# Fitting a minibinder to YabP

The binder covers a surface of Carboxydothermus sporulation protein YabP made mostly of strands, where aromatic and aliphatic side chains lie beside acidic ones. The binder, 66 residues long, meets it chiefly with strands of its own.

Target sequence: MDEATLHKVEIYDRKTVKLSGIKQVLSFNDQEILVESVQGFVVLKGESLFITGLNLEAGTLIVEGFLKEFTYPEEGVKAKERGKKVWERLFR

Starting binder: MALEFERGGFRIQAHSRRLPSGRRKWALILQPLDRPRAPARFFTREVADEEELERAIDEAIAEARQ

In silico complex, binder last:
């Protein structure tokens, strides 16, 4: 319950990323993962990224790979729109 | 390799990576089509070929319905 409403990010050696407060995975591939958290959209960019654990009831996500960038899009409503556009570009 | 399709009442996002053994590990996210607010289900499977992948997807669908 607390993990579903509290957003934490743990990064180990740029190779393992553990997140809480995750509401939805919008898209993922080996170079980019887009998720929605209780604190807004999050974009992970890297190489050989792979989701090794996901529990949306608990709001937890585990990603392995090589992390290059970790970002929060800046604007609330526009960030949601940017997240959608980023997702569409990744899968076109 | 990434796939997105609908099967068995779910929207399925599937992504794989190759393991050193030559097998592929797949991550599967299954979102119920008729209950879009329900939490998506998540599965991982290791497979050697397309036949095993198809079985893994069918097994994930059956499990997600429970």
């Amino acid at each position: 319950m607390d993990e579903a409403t509290l957003h934490k990010v743990e990064i180990y050696d740029r190779k393992t990323v553990k997140l809480s407060g995750i509401k939805q995975v919008l898209s993922f591939n080996d170079q980019e993962i887009l998720v929605e958290s209780v604190q807004g959209f999050v974009v992970l960019k890297g190489e050989s990224l792979f989701i090794t654990g996901l529990n949306l009831e608990a709001g937890t996500l585990i990603v392995e790979g090589f992390l290059k960038e970790f970002t929060y899009p800046e604007e609330g409503v526009k960030a949601k729109e940017r997240g959608k556009k980023v997702w569409e570009r990744l899968f076109r | 390799m990434a796939l997105e399709f609908e099967r068995g009442g779910f929207r399925i996002q599937a992504h794989s990576r190759r393991l050193p053994s030559g097998r592929r590990k797949w991550a599967l996210i299954l979102q119920p089509l008729d209950r879009p607010r329900a939490p998506a289900r998540f599965f991982t499977r290791e497979v050697a070929d397309e036949e095993e992948l198809e079985r893994a997807i069918d097994e994930a669908i059956a499990e997600a319905r429970q």

All structures and binding outcomes here come from computation, not measurement. Each step edits the reference, meaning the best design so far, which is initially the starting binder.

## 1. K25E

What verdict would you give K25E for binding the target?

Favourable: predicted binding goes up, and this variant becomes the reference. On the binder's third strand, Lys25 and Glu25 both rest against target Phe50, so the contacts do not explain the gain. A negative charge may suit the surroundings better than a positive one.

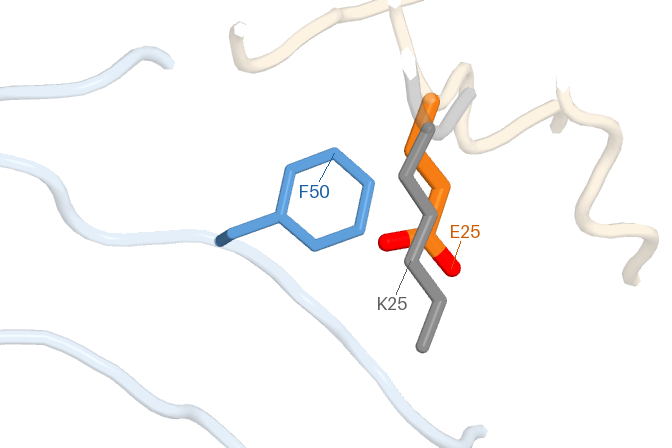
K25E beside target Phe50, with the old side chain gray, the new one orange and target residues blue. Only one of the repeated predictions is pictured each time, with dashes for its possible hydrogen bonds; some don't hold up in repeat predictions, and the text doesn't count them.

## 2. E4D

Imagine a binder that differs from the reference only by E4D. How would its affinity compare?

Predicted affinity is comparable, and the reference stays. The edit shortens an acidic side chain on the first strand, and neither version holds a steady contact with the target. Binder Ala27 loses its contact with target Phe28 at no evident cost.

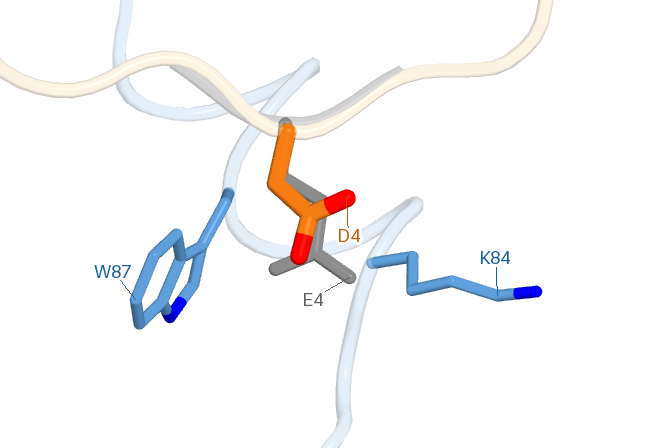
E4D near target Lys84 and Trp87, with the old binder laid onto the new pose.

## 3. E25R and A40M

Does the variant with E25R and A40M show enhanced affinity?

No, predicted affinity is diminished, and neither edit is kept. Binder Arg25 still lies against target Phe50. In a binder loop, Ala40 only grazes target Leu56, whereas Met40 packs against Gln24, Val25 and Leu56. Target Phe28 gains contact with binder Gln13 and loses it with Ala27. Restoring positive charge at position 25 is a plausible cause, given step 1, but the edits are not separated.

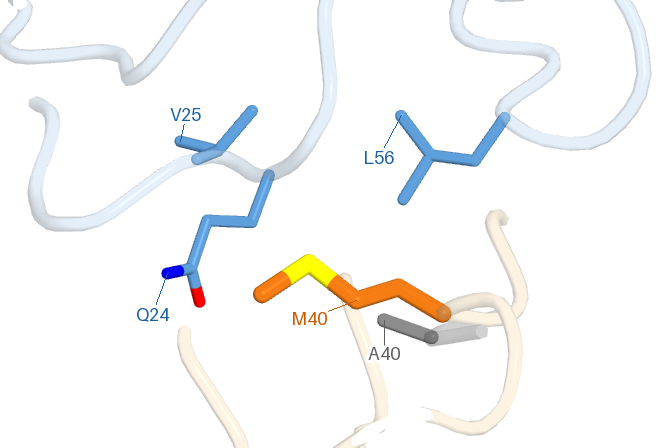
A40M with target Gln24, Val25 and Leu56.

## 4. R17F

What is your verdict on R17F?

Strongly unfavourable: predicted binding falls sharply, and the edit is dropped. Arg17, on the binder's second strand, lies against target Phe50 and forms a salt bridge with target Glu64. With phenylalanine there, the binder cannot be placed reliably. An aromatic ring can pack but cannot pair with an acid, which suggests that the salt bridge matters.

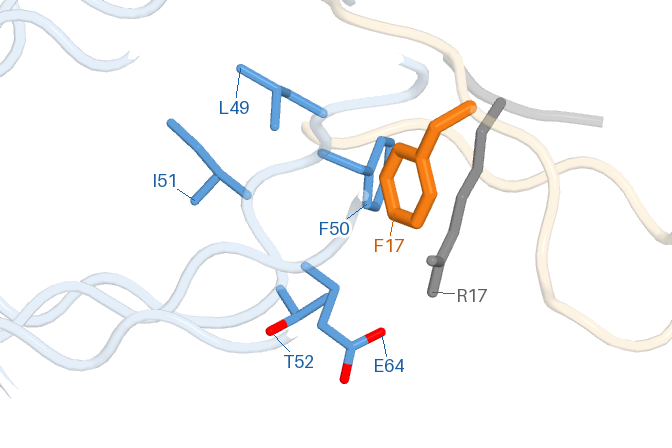
R17F laid onto the earlier design's pose, with target Leu49, Phe50, Ile51, Thr52 and Glu64.

## 5. A27F and A40T

Suppose the reference receives A27F and A40T. How would its affinity compare?

Predicted affinity is much lower, so both are discarded. In the reference, third-strand Ala27 sits against target Phe28 and Phe50, and binder Ala40 brushes target Leu56. The variant has no dependable bound arrangement. A large ring may not fit where a methyl group did, though Thr40 could contribute.

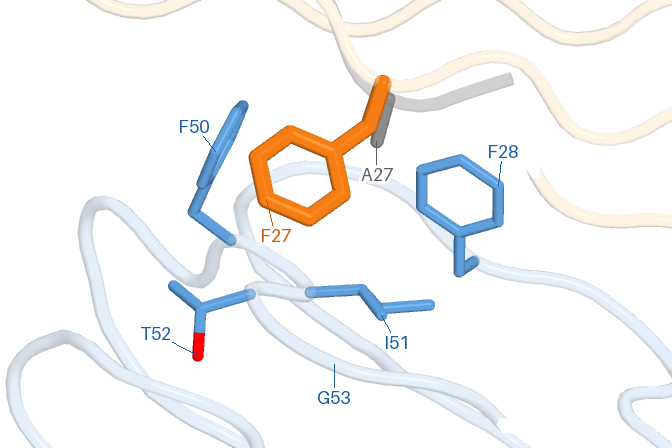
A27F among target Phe28, Phe50, Ile51, Thr52 and Gly53.

## 6. R11I

Does R11I enhance affinity over the reference?

No, computed affinity is comparable, and the reference stands. On the second strand, Arg11 skims target Leu26, while Ile11 skims target Val86. Binder Ala27 also loses contact with target Phe28. Position 11 seems too peripheral in this pose for its charge to matter much.

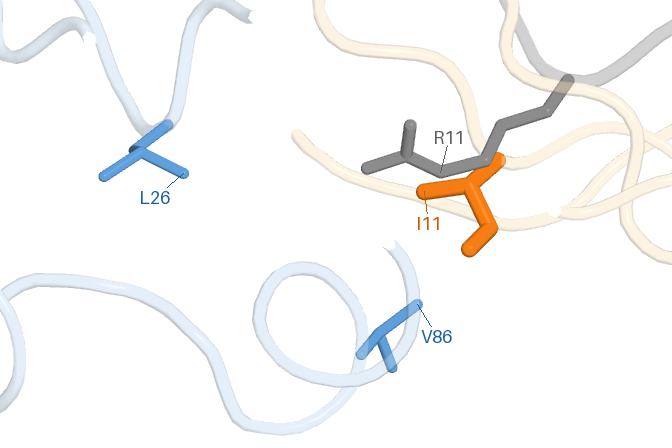
R11I with target Leu26 and Val86.

## 7. I29L

How would you judge I29L for binding?

Unfavourable: predicted binding goes down, and isoleucine stays. From the third strand, Ile29 meets a hydrophobic patch of target Val25, Phe28 and Leu54. Leu29 keeps Val25 and Phe28 but loses Leu54. These side chains are the same size, so the position of the branch probably decides the fit.

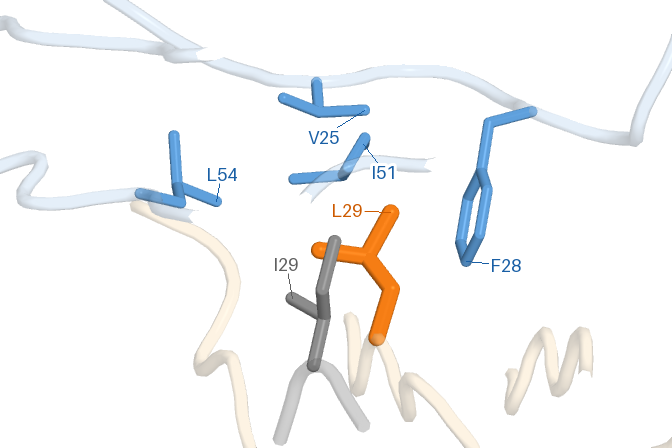
I29L with target Val25, Phe28, Ile51 and Leu54.

## 8. E25K and A27S

Picture the reference with E25K and A27S. Where would its affinity stand?

Lower, by prediction, and neither edit is carried forward. Binder Lys25 keeps the contact with target Phe50. Binder Ser27 also keeps Phe50 and gains a hydrogen bond to the backbone of target Ile51, but loses Phe28. Undoing step 1 could account for the decline, so serine's own effect is uncertain.

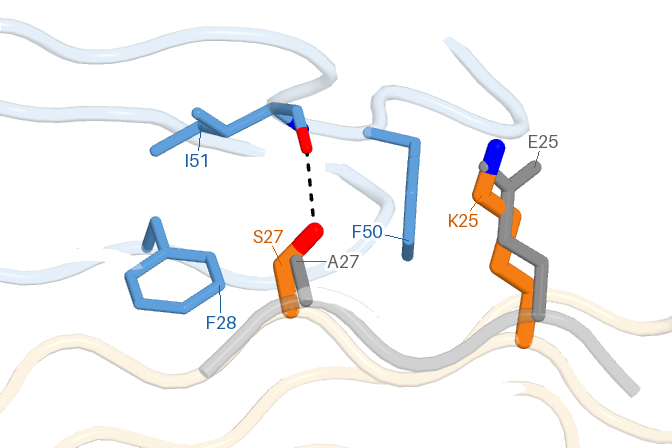
A27S and E25K with target Phe28, Phe50 and Ile51.

## 9. A2L and R17E

Do A2L and R17E together enhance affinity?

No, predicted affinity is greatly diminished, and both are dropped. In the reference, Ala2 in a binder loop lightly touches target Phe28 and Asn29, while binder Arg17 engages target Phe50 and Glu64. The variant's placement is too uncertain to read. Glu17 would replace the salt bridge with like charges, a likely penalty, although Leu2's share is unknown.

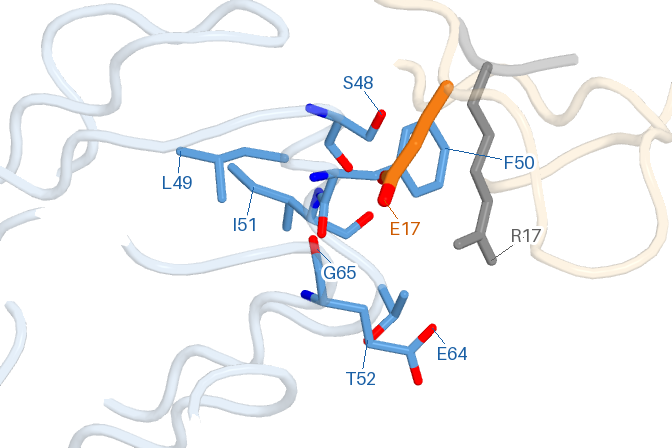
R17E laid onto the earlier design's pose, with target residues including Phe50 and Glu64.

## 10. S16I and I29F

What verdict do S16I and I29F earn?

Very unfavourable: modelled binding drops steeply, and the reference is unchanged. Second-strand Ser16 hardly reaches target Phe50, whereas binder Ile29 fits against target Val25, Phe28 and Leu54. No trustworthy pose emerges for the variant. Phenylalanine may crowd a site already sensitive to leucine, but Ile16 cannot be cleared of blame.

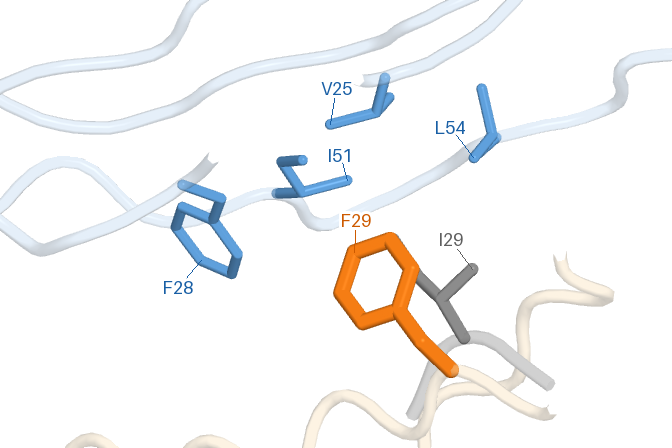
I29F with target Val25, Phe28, Ile51 and Leu54.

## 11. R17Q and E25M

If only R17Q and E25M distinguish a binder from the reference, how does its affinity compare?

It is predicted to be far lower, and neither edit stays. Binder Arg17 and Glu25 both lean on target Phe50, and with both made neutral the complex cannot be modelled with confidence. Glutamine cannot form the salt bridge to target Glu64, and methionine removes the charge introduced in step 1. Either loss may matter.

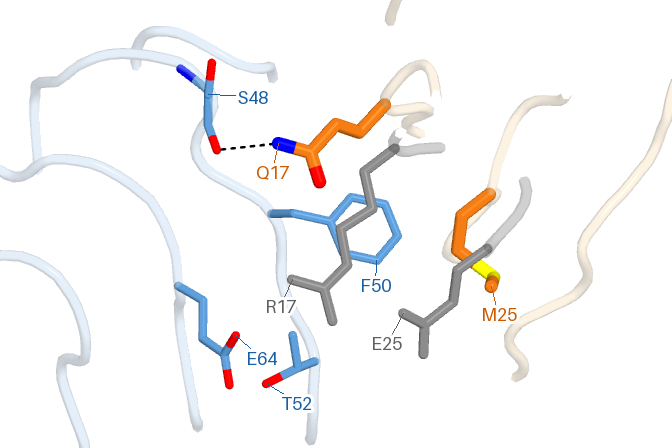
R17Q and E25M with target Ser48, Phe50, Thr52 and Glu64.

## 12. H15K

Does the H15K variant show enhanced affinity?

No, computed affinity is diminished, and the edit is set aside. Second-strand His15 lies against target Phe28, Asn29 and Asp30, with a hydrogen bond to the Asp30 backbone. Lys15 keeps those neighbours, adds target Phe50, and trades the hydrogen bond for a salt bridge with Asp30. The contacts alone do not explain the decline; a long, flexible, charged side chain may be costly to confine here.

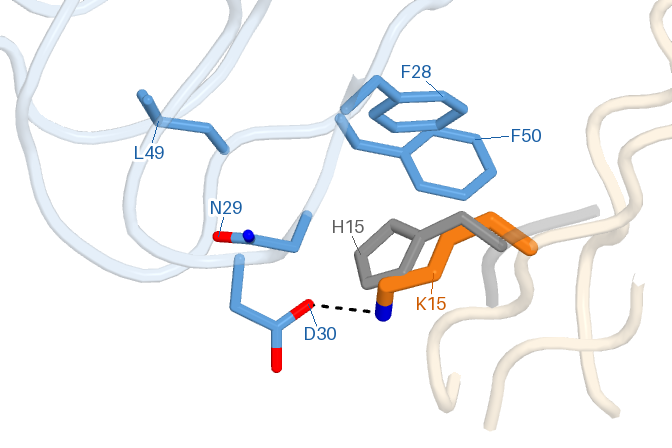
H15K with target Phe28, Asn29, Asp30, Leu49 and Phe50.

## 13. Q13T

What verdict would you give Q13T?

Unfavourable: predicted binding goes down, so the reference holds. Second-strand Gln13 lightly touches the target from Val25 to Phe28, while Thr13 settles against Phe28 alone. The reason is unclear, but a short, branched side chain may lack the reach to cover this stretch.

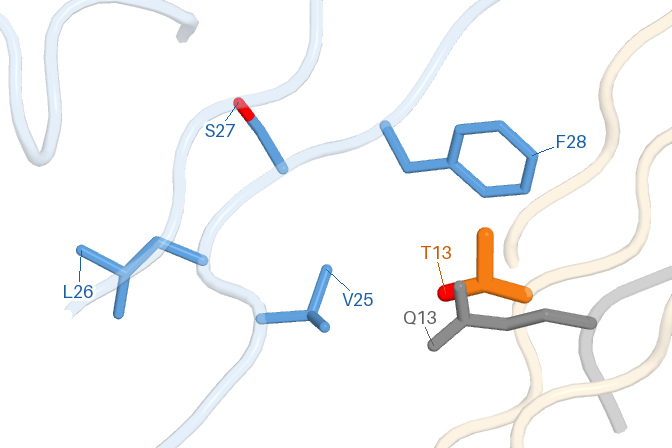
Q13T with target Val25, Leu26, Ser27 and Phe28.

## 14. H15W and P39M

Imagine adding H15W and P39M to the reference. How would affinity compare?

Predicted affinity is much lower, and both are rejected. Binder Trp15 keeps target Phe28 and Asn29 but loses Asp30, including the hydrogen bond. In the binder's loop, Pro39 rests on target Glu57, whereas Met39 finds no lasting partner. Excess bulk at position 15, the lost loop contact, or both could be responsible.

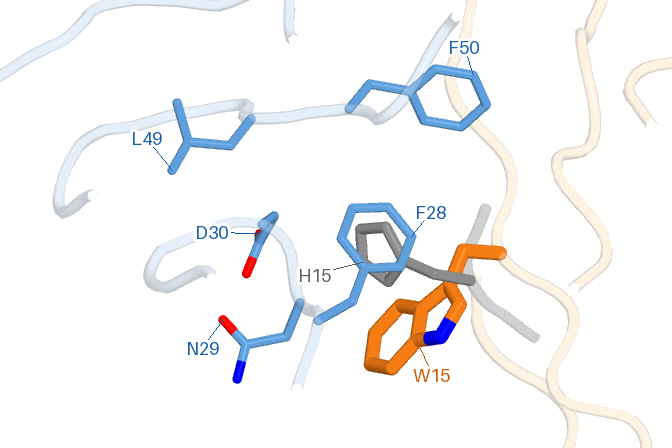
H15W with target Phe28, Asn29, Asp30, Leu49 and Phe50.

## 15. A40S

Is affinity enhanced by A40S?

No, it is predicted to be comparable, and alanine stays. Both small side chains only graze target Leu56 from the binder's loop, so the added hydroxyl appears to have little to gain or disturb.

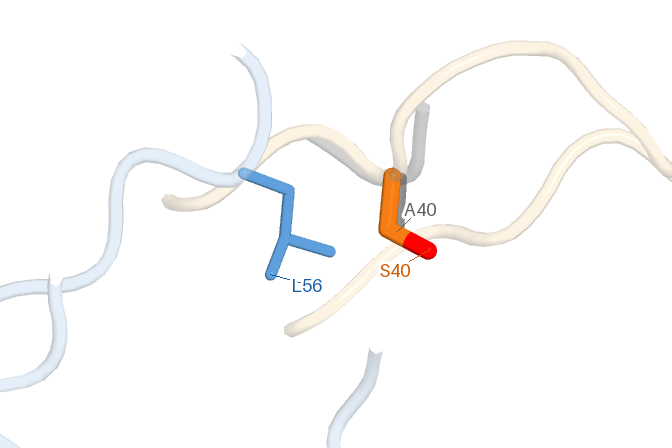
A40S beside target Leu56.

## 16. Q13M and H15N

How would you judge Q13M with H15N?

Favourable: predicted binding goes up, and both edits enter the reference. Binder Met13 packs against target Val25, Leu26 and Ser27, which glutamine only brushed. Binder Asn15 retains target Phe28 and Asn29 but gives up Asp30 and its hydrogen bond, while binder Ala2 now sits against target Asn29. Methionine's flexible, nonpolar chain may more than repay that loss, but neither edit is tested alone.

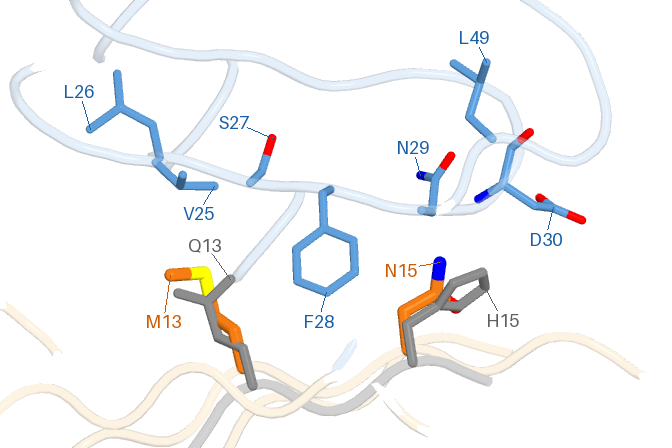
H15N and Q13M with target Val25 through Asp30 and Leu49.

## 17. S16P and A62E

Consider the reference with S16P and A62E. How would its affinity compare?

Predicted affinity is roughly unchanged, and neither edit is adopted. Binder Pro16, like serine, scarcely touches target Phe50. Position 62, on the binder's helix, has no steady target contact before or after. Proline often disrupts strands, yet seems tolerated here.

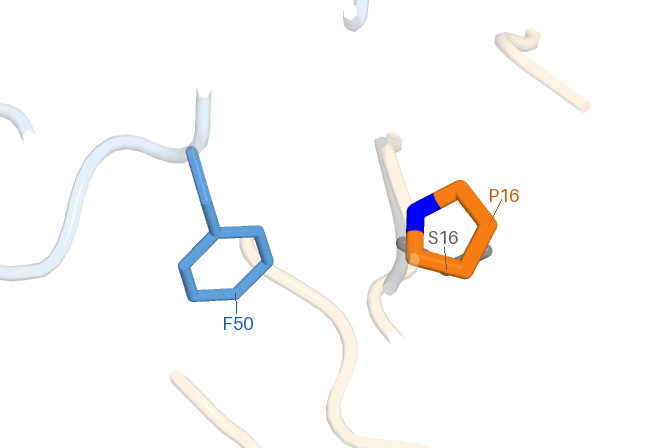
S16P beside target Phe50.

## 18. E4D and P39L

Does the variant with E4D and P39L show enhanced affinity?

Yes, predicted affinity is enhanced, and it becomes the reference. The binder shifts on the target, and its previously unengaged position 4 now meets Gly83 in a target helix. Binder Leu39 keeps proline's contact with target Glu57 and adds Leu56, a natural hydrophobic partner. E4D alone is neutral in step 2, which hints at Leu39 or the combination, although that comparison uses an earlier reference.

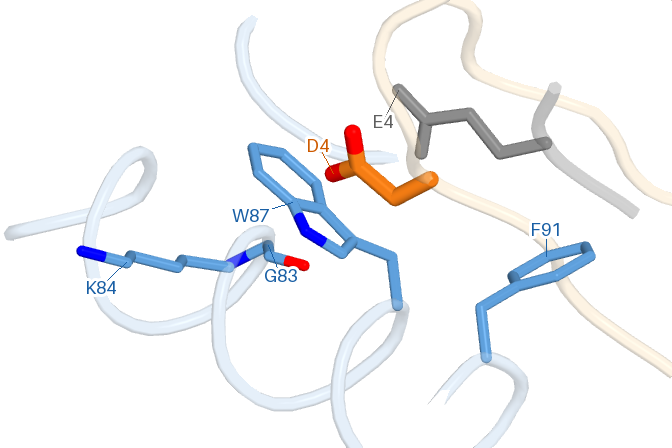
E4D with target Gly83, Lys84, Trp87 and Phe91.

## 19. F5Q and E25Y

What verdict would you give F5Q with E25Y?

Strongly unfavourable: predicted binding falls a long way, and neither is kept. First-strand Phe5 lies against target Trp87, while Gln5 holds no steady contact. Binder Tyr25 still meets target Phe50. The pose moves, and binder Asn15 gains a hydrogen bond to the backbone of target Leu49. Losing the aromatic pairing, the charge at position 25, or both probably outweighs that bond.

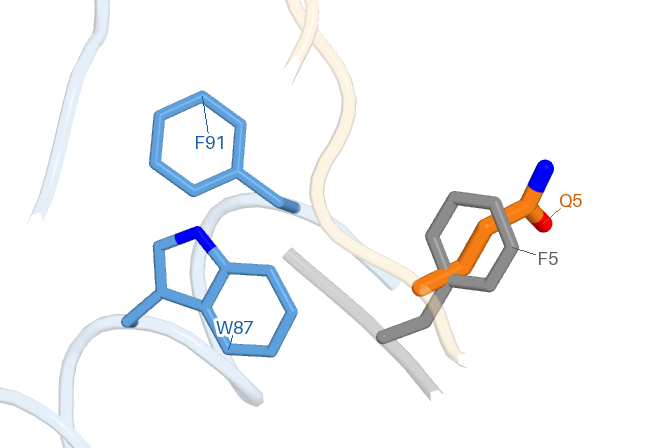
F5Q with target Trp87 and Phe91.

## What YabP wants from a binder

The best design is that of step 18. It carries E4D, Q13M, H15N, K25E and P39L, and is predicted to bind far better than the starting binder.

Final binder: MALDFERGGFRIMANSRRLPSGRREWALILQPLDRPRALARFFTREVADEEELERAIDEAIAEARQ

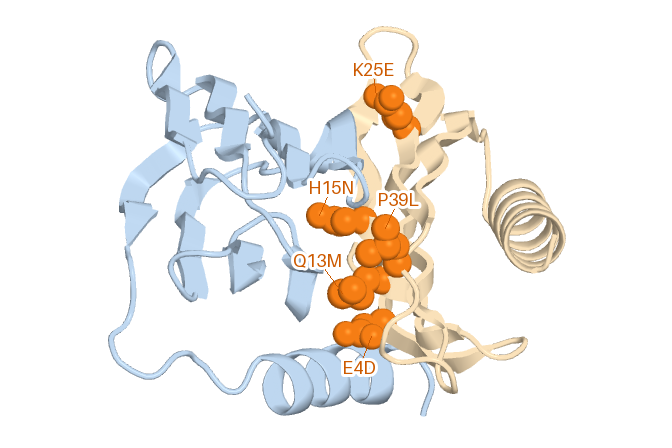
The final complex, with the target pale blue, the binder pale orange and side chains that differ from the start as orange spheres.

Around target Phe50, the predictions favour a binder with arginine at 17 to pair with target Glu64, glutamate at 25 and a small alanine at 27. They favour isoleucine at 29 for the patch of target Val25, Phe28 and Leu54. Binder Phe42 covers target Ile51 through Leu54, though no edit tests it.

Evidence from paired edits favours methionine at binder position 13 with a compact asparagine at 15, and leucine at 39 with aspartate at 4. It also supports keeping the binder's aromatic Phe5 against target Trp87. Binder Ala2 ends up against target Asn29, and binder Arg11, replaceable in an earlier pose, ends up hydrogen-bonded to the backbone of target Leu26.

The predictions disfavour replacing binder Arg17 or Ile29, a positive charge at 25, threonine at 13 and lysine at 15. Less certainly, they disfavour large rings at 15, 25 and 27. On this surface, suitable shape and charge appear to count for more than simply adding contacts.